Side-chain changes in a minibinder against the thioesterase PaaI

The starting design is a minibinder of 84 residues that lays its second helix across strands of its target, the acyl-coenzyme A thioesterase PaaI from Actinomycetota. Every structure here is computed, and every verdict on binding comes from a prediction about the interface, not from a measurement.

Target sequence: MTDAQTDAHIIEQVKKNIEAEPYAMFFGIKILELTTGHSVVTMKAKKEYDNIFSITHGGAIFSLLDVAFGSAVNSYGTVAVALNVNINYIKPSTAGDVLIAEAIEETRSNRIASFSLSVKKSTGEIVATAQSIAYLKNEKLPFLV

Starting design: DRAARKFLSESVHDESMTLEDYAEAWLFMLESKAPRPMTRRDQRRDAEEVLRVLEEVAAENPDADPADVEGGLRYLRELIAELQ

Predicted structure:
């Protein structure tokens, strides 16, 4: 296998396994784009995700963002552990909004990767921003073995 | 075209989001990736391509929910008309 064919296989398997993850399925999260160190994911905000003020719960916003982060870091093909995610909630979202999260690799070494993350409405408003750090293990993802 | 077809084909039977929602998310992603702000003509061209793909996917999947298909088609047709 060439490096490009190996990378394509990793991307295909990560997309398949993330979208089949029970937590992602619970929210209806889908991957719009996945490449090495970059992801775009989407979900529709639903009434079931509301907080006591009838706006989308920060936990649901974080969950979408976290799937974007996990997808992007897993695209390396190795097991990773989240070390830190710092989220800033910027504007509220309400049921019916189509939300898009994006993860962009900022730095990567043999052991550490850092990301810039965002959640936006399909209309362009920024709902949340975040930064994250992952620890990279020297272990292939279980579904790649 | 191929990526949109794959995405919409995978979404035809998904109950978590409508085909309208998926089309909206896809078009937003395309705009966000553009190297410069898209003109109305650029936006219309992308919407027309997604419409063509959705029509083909719907024809290939007669078991899809007709209301969902109708909603997606209507959304795209109205968007194209608005963009002129």

Along that helix, the binder's A25, W26, F28 and M29 cover a patch that includes target L32, V40, T42 and I100, while its D21, E24 and K33 make polar contacts. The first helix and the loop after it also reach the target. Each mutant changes the binder and is compared with the reference, the best design up to that point.

What does E55Q do at a third-helix glutamate that has no steady contact with the target? Predicted binding stays about the same, and the change is not kept. The glutamine makes no lasting contact either, so the charge here probably matters little.

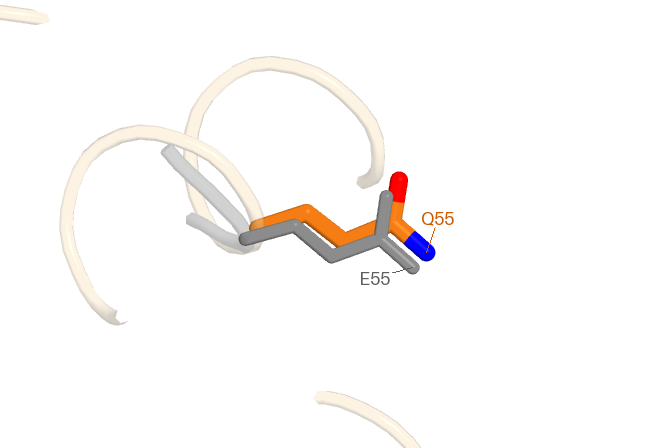
E55Q, with the old side chain gray and the new one orange; target residues, blue in close-ups, are too distant to be drawn here. Each close-up shows one of several predicted models, with close polar atoms joined by dashes; only those that persist from model to model count as bonds in the text.

How does A25G fare, removing the methyl group that rests on target T42? It comes out far behind in the prediction and is dropped. The mutant cannot be placed reliably on the target. Glycine may both leave a gap and loosen the helix.

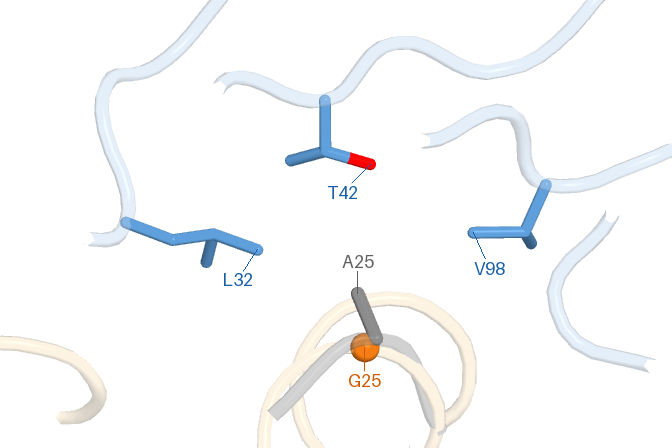
A25G laid onto the reference's pose, with target L32, T42 and V98.

What if A25H puts a ring in place of that alanine against target T42? This is predicted to impair binding severely, and alanine stays. No dependable bound arrangement emerges, plausibly because histidine is too large for the space between helix and strands.

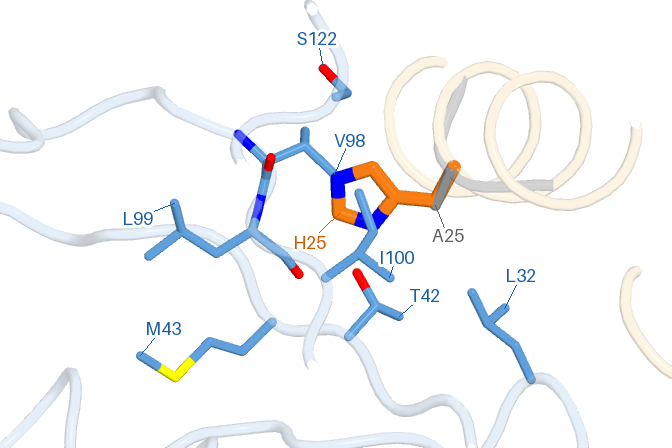
A25H laid onto the reference's pose, with target L32, T42, V98 and I100 among the residues drawn.

Does E15D matter, shortening a loop glutamate that forms no lasting target contact? The prediction is essentially level, so the reference stands. Aspartate keeps the charge and likewise has no steady partner on the target.

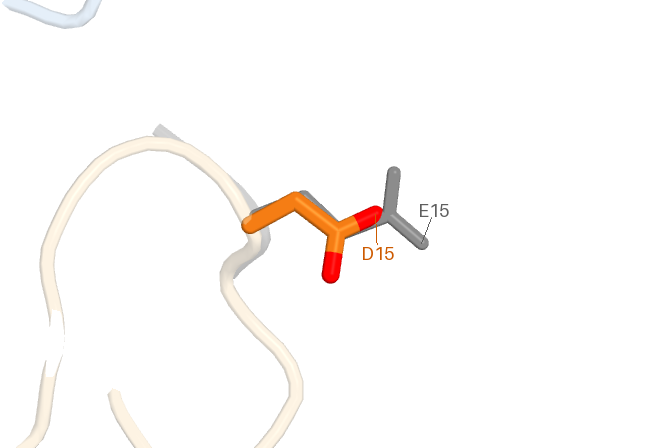
E15D, with no target residue near enough to draw.

How is tyrosine received in A25Y, where alanine meets target T42? The change is computed to be highly unfavorable and is set aside. The binder's position becomes uncertain. Together with glycine and histidine, this suggests a site that needs a small side chain and has no room for a ring.

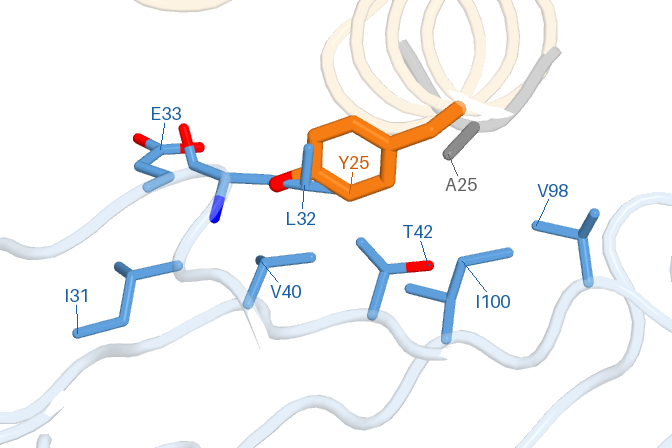
A25Y laid onto the reference's pose, near target L32, V40, T42 and I100.

What comes of T18S, at a loop threonine with no steady hold on the target? The mutant is predicted to bind better and becomes the reference. Serine has no regular contact either, but nearby binder S16 now rests against target G28. Losing the branched side chain may let the loop settle differently.

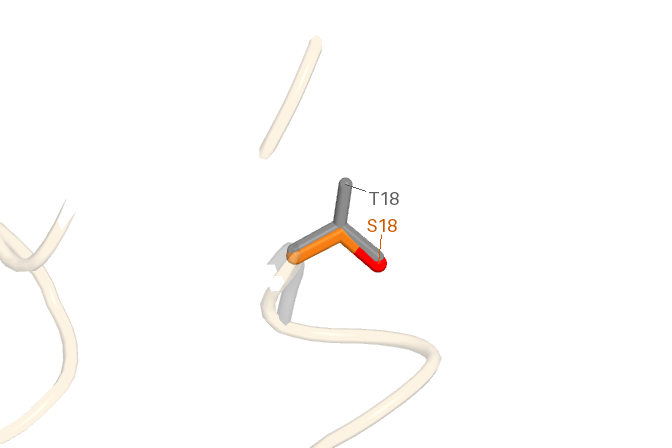
T18S, with no target residue within drawing range.

With S18 in place, what does A25G do to the alanine lying on target T42? It is again predicted to destabilize the complex greatly, and is not kept. The model finds no convincing placement, so the loop change apparently does not make up for the missing methyl group.

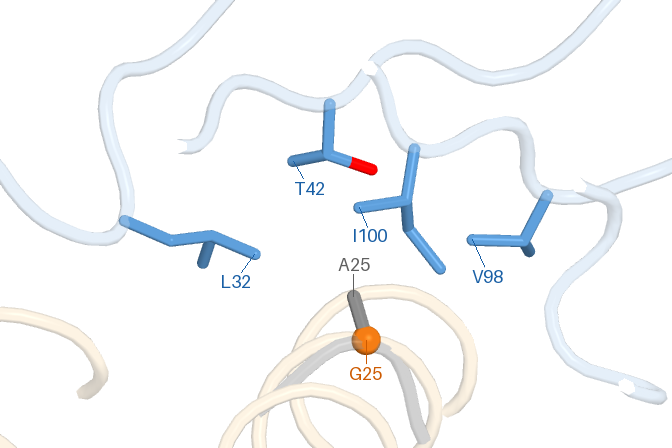
A25G beside target L32, T42, V98 and I100.

Is there an effect from M38L, at a loop methionine without a stable target contact? Mutant and reference come out about even in the prediction, and methionine remains. Leucine does not engage the target either, as might be expected of a similar side chain away from the interface.

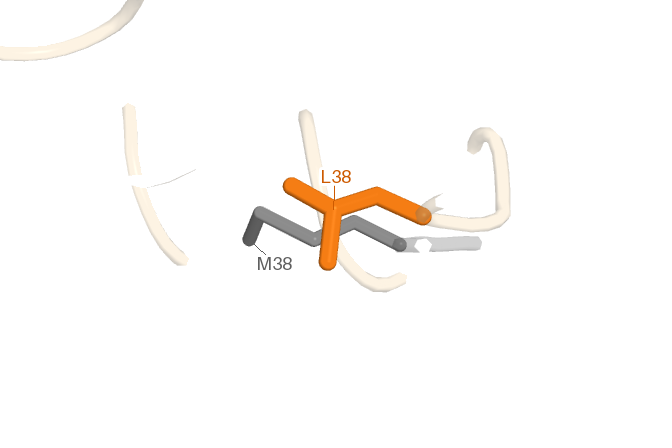
M38L, with no target residue close enough to show.

What happens when F28Y adds a hydroxyl to the ring lying against target I100, K120, S122 and G124? The mutant is predicted to bind worse, so phenylalanine stays. Tyrosine keeps the same neighbors, and binder A25 gains target L32, but binder S16, M17 and W26 lose their contacts with target G28, K44 and L32, respectively. Accommodating the hydroxyl may shift the binder enough to disturb packing elsewhere.

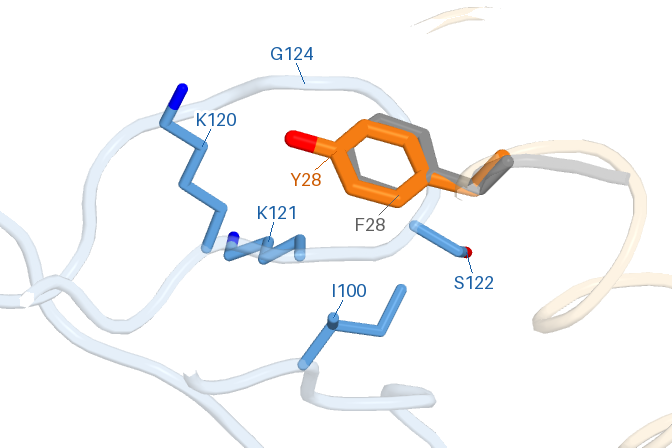
F28Y among target I100, K120, K121, S122 and G124.

How does K33H fare, replacing a lysine that leans on target E33 and forms a salt bridge with it? Predicted binding hardly moves, and lysine is retained. Histidine gives up the bridge and hydrogen-bonds to target E102, while binder E10 is no longer near the like charge of target E19. These gains and losses may roughly cancel.

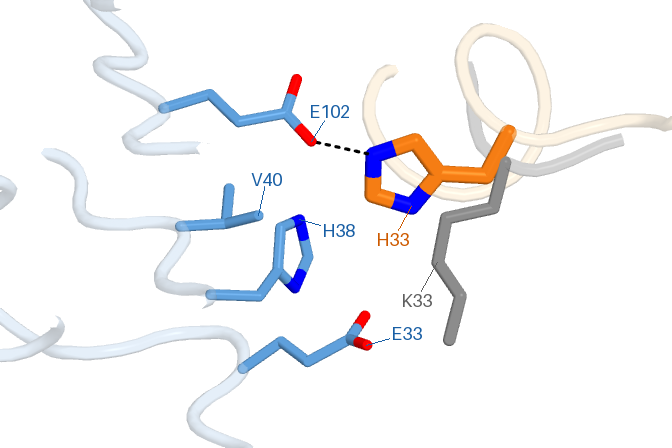
K33H with target E33, H38, V40 and E102.

What does M17W do where the loop methionine nestles against target T42, M43, K44 and V98? It falls far behind in the prediction and is discarded. No trustworthy pose is found. A flexible methionine can probably follow this surface in a way that a broad, rigid indole cannot.

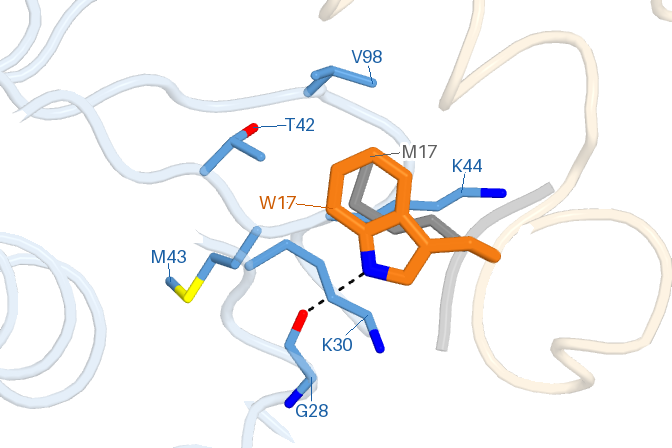
M17W with target G28, K30, T42, M43, K44 and V98.

And D14W, which replaces a loop aspartate salt-bridged to target K30? The change is computed to be unfavorable, and aspartate stays. How the mutant sits is unresolved, but tryptophan cannot pair with the lysine's charge, which is a likely cost.

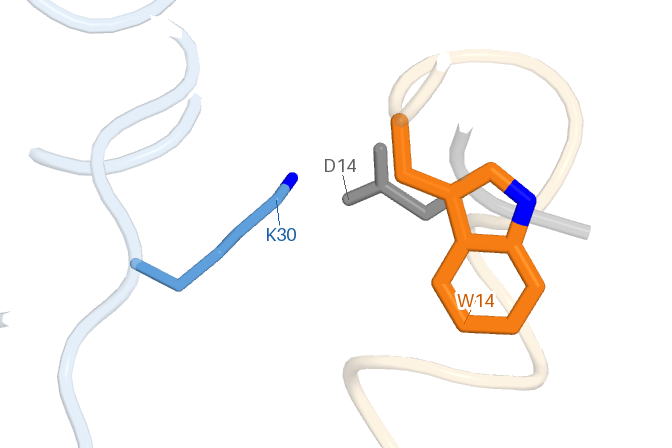
D14W next to target K30.

What follows from E24Y, at a glutamate that touches target S122 and hydrogen-bonds to it? Binding is predicted to be much worse, leaving the reference as it is. The complex has no well-defined arrangement. Tyrosine can form hydrogen bonds too, but its stiff ring probably cannot put the hydroxyl where the carboxylate sits.

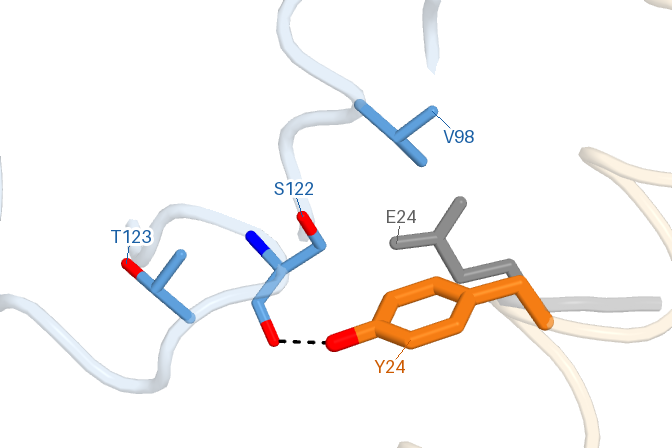
E24Y near target V98, S122 and T123.

How does W26M compare, exchanging the tryptophan that covers target L32 for methionine? It is predicted to impair binding and is not adopted. The model is unsure where this mutant docks. Methionine is hydrophobic, but may be too slender to replace the ring's broad face against the leucine.

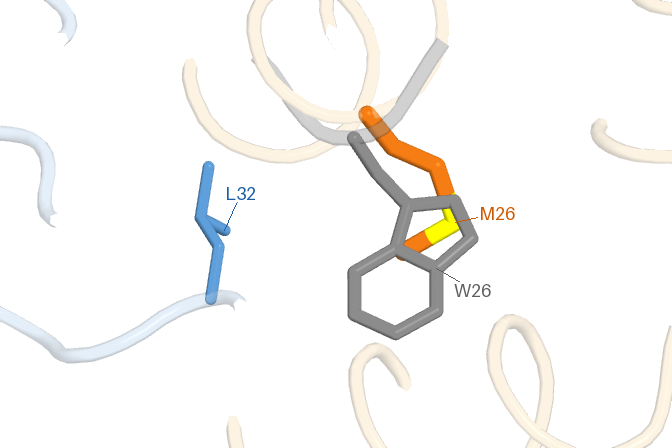
W26M beside target L32.

What about K33W, at the lysine paired with target E33? This change is predicted to destabilize the complex strongly, so lysine remains. No reliable pose results. Since histidine gives up the same salt bridge at little predicted cost, tryptophan's bulk or low polarity is a likelier cause than the missing charge alone.

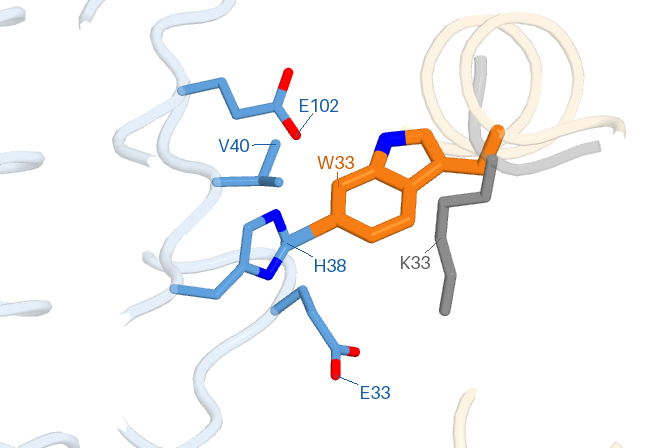
K33W with target E33, H38, V40 and E102.

What does D1S do at the binder's first residue, which has no persistent target contact? It comes out ahead in the prediction and joins T18S in the reference. Serine makes no steady contact itself, yet target K30 gains packing from binder F7, a backbone hydrogen bond with binder E10 and a hydrogen bond with binder S11. The first helix may sit differently, though the contacts do not show why.

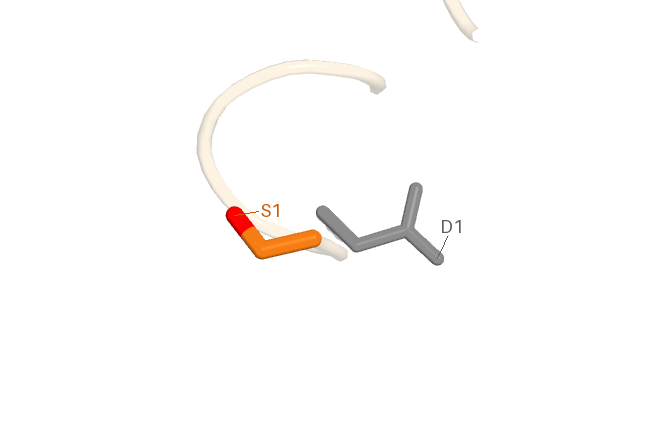
D1S, with no target residue near enough to appear.

How does S11V fare, replacing the first-helix serine that now hydrogen-bonds to target K30? It is predicted to improve binding greatly and is carried forward. Valine only grazes that lysine, and binder F7 and E10 lose their contacts with it, while binder A25 gains packing against target I100. The second helix may seat more snugly, but the contacts alone do not explain so large a gain.

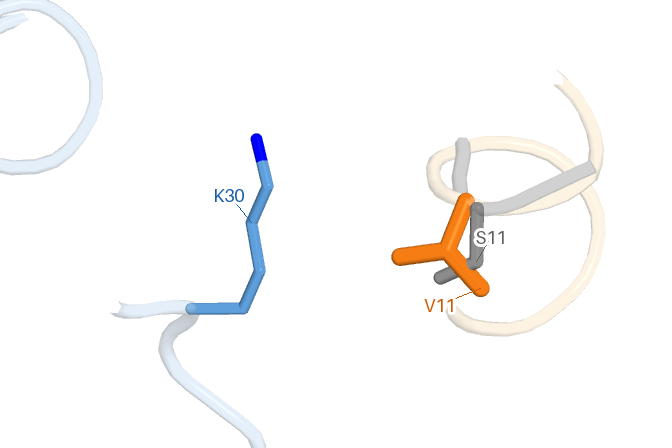
S11V beside target K30.

In this reference, what is the effect of E55Q, at a glutamate still lacking a steady target partner? The prediction is once more about unchanged, and glutamate stays. Glutamine also forms no lasting contact, consistent with a position outside the interface.

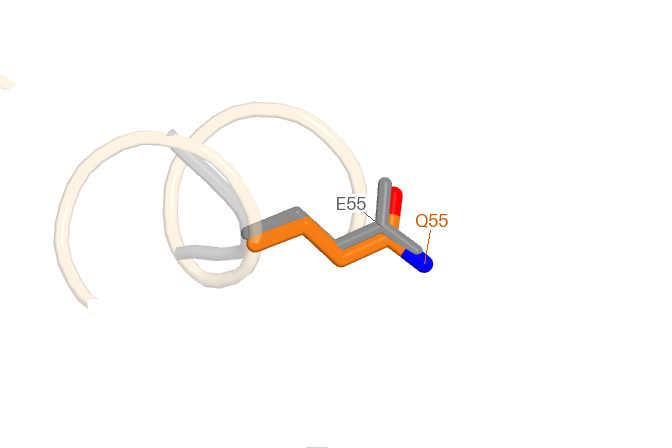
E55Q, with no target residue in drawing range.

The best design overall carries D1S, S11V and T18S, and is predicted to bind far better than the start, with a confidently modelled interface.

Final design: SRAARKFLSEVVHDESMSLEDYAEAWLFMLESKAPRPMTRRDQRRDAEEVLRVLEEVAAENPDADPADVEGGLRYLRELIAELQ

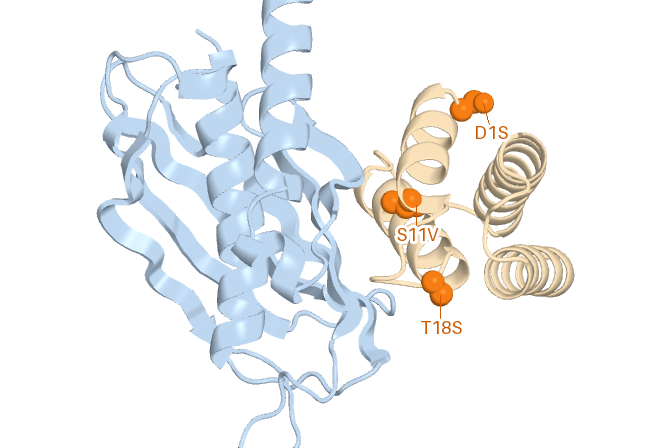
The whole final complex, with the target pale blue, the binder pale orange and the side chains that differ from the start as orange spheres.

Against this target, the predictions favor a helix fitted closely to the strands. At binder position 25 they favor alanine, against target T42 and I100, over glycine or a ring. Around it they prefer tryptophan to methionine at 26, over target L32, and phenylalanine to tyrosine at 28, by target I100 and K120. In the loop, position 17 does better with flexible methionine than with tryptophan.

Among the polar contacts, the predictions favor binder E24 facing target S122 and binder D14 facing target K30, while binder position 33 accepts lysine or histidine. The large aromatics tried at these positions are best avoided. Binder F7, E10, D21, Y22 and M29 also contact the target, but their alternatives are untested.

The predicted gains lie outside the central helix: valine at binder position 11 and serine at 1 and 18, all probably acting indirectly. Conservative changes at binder positions 15, 38 and 55 make little predicted difference.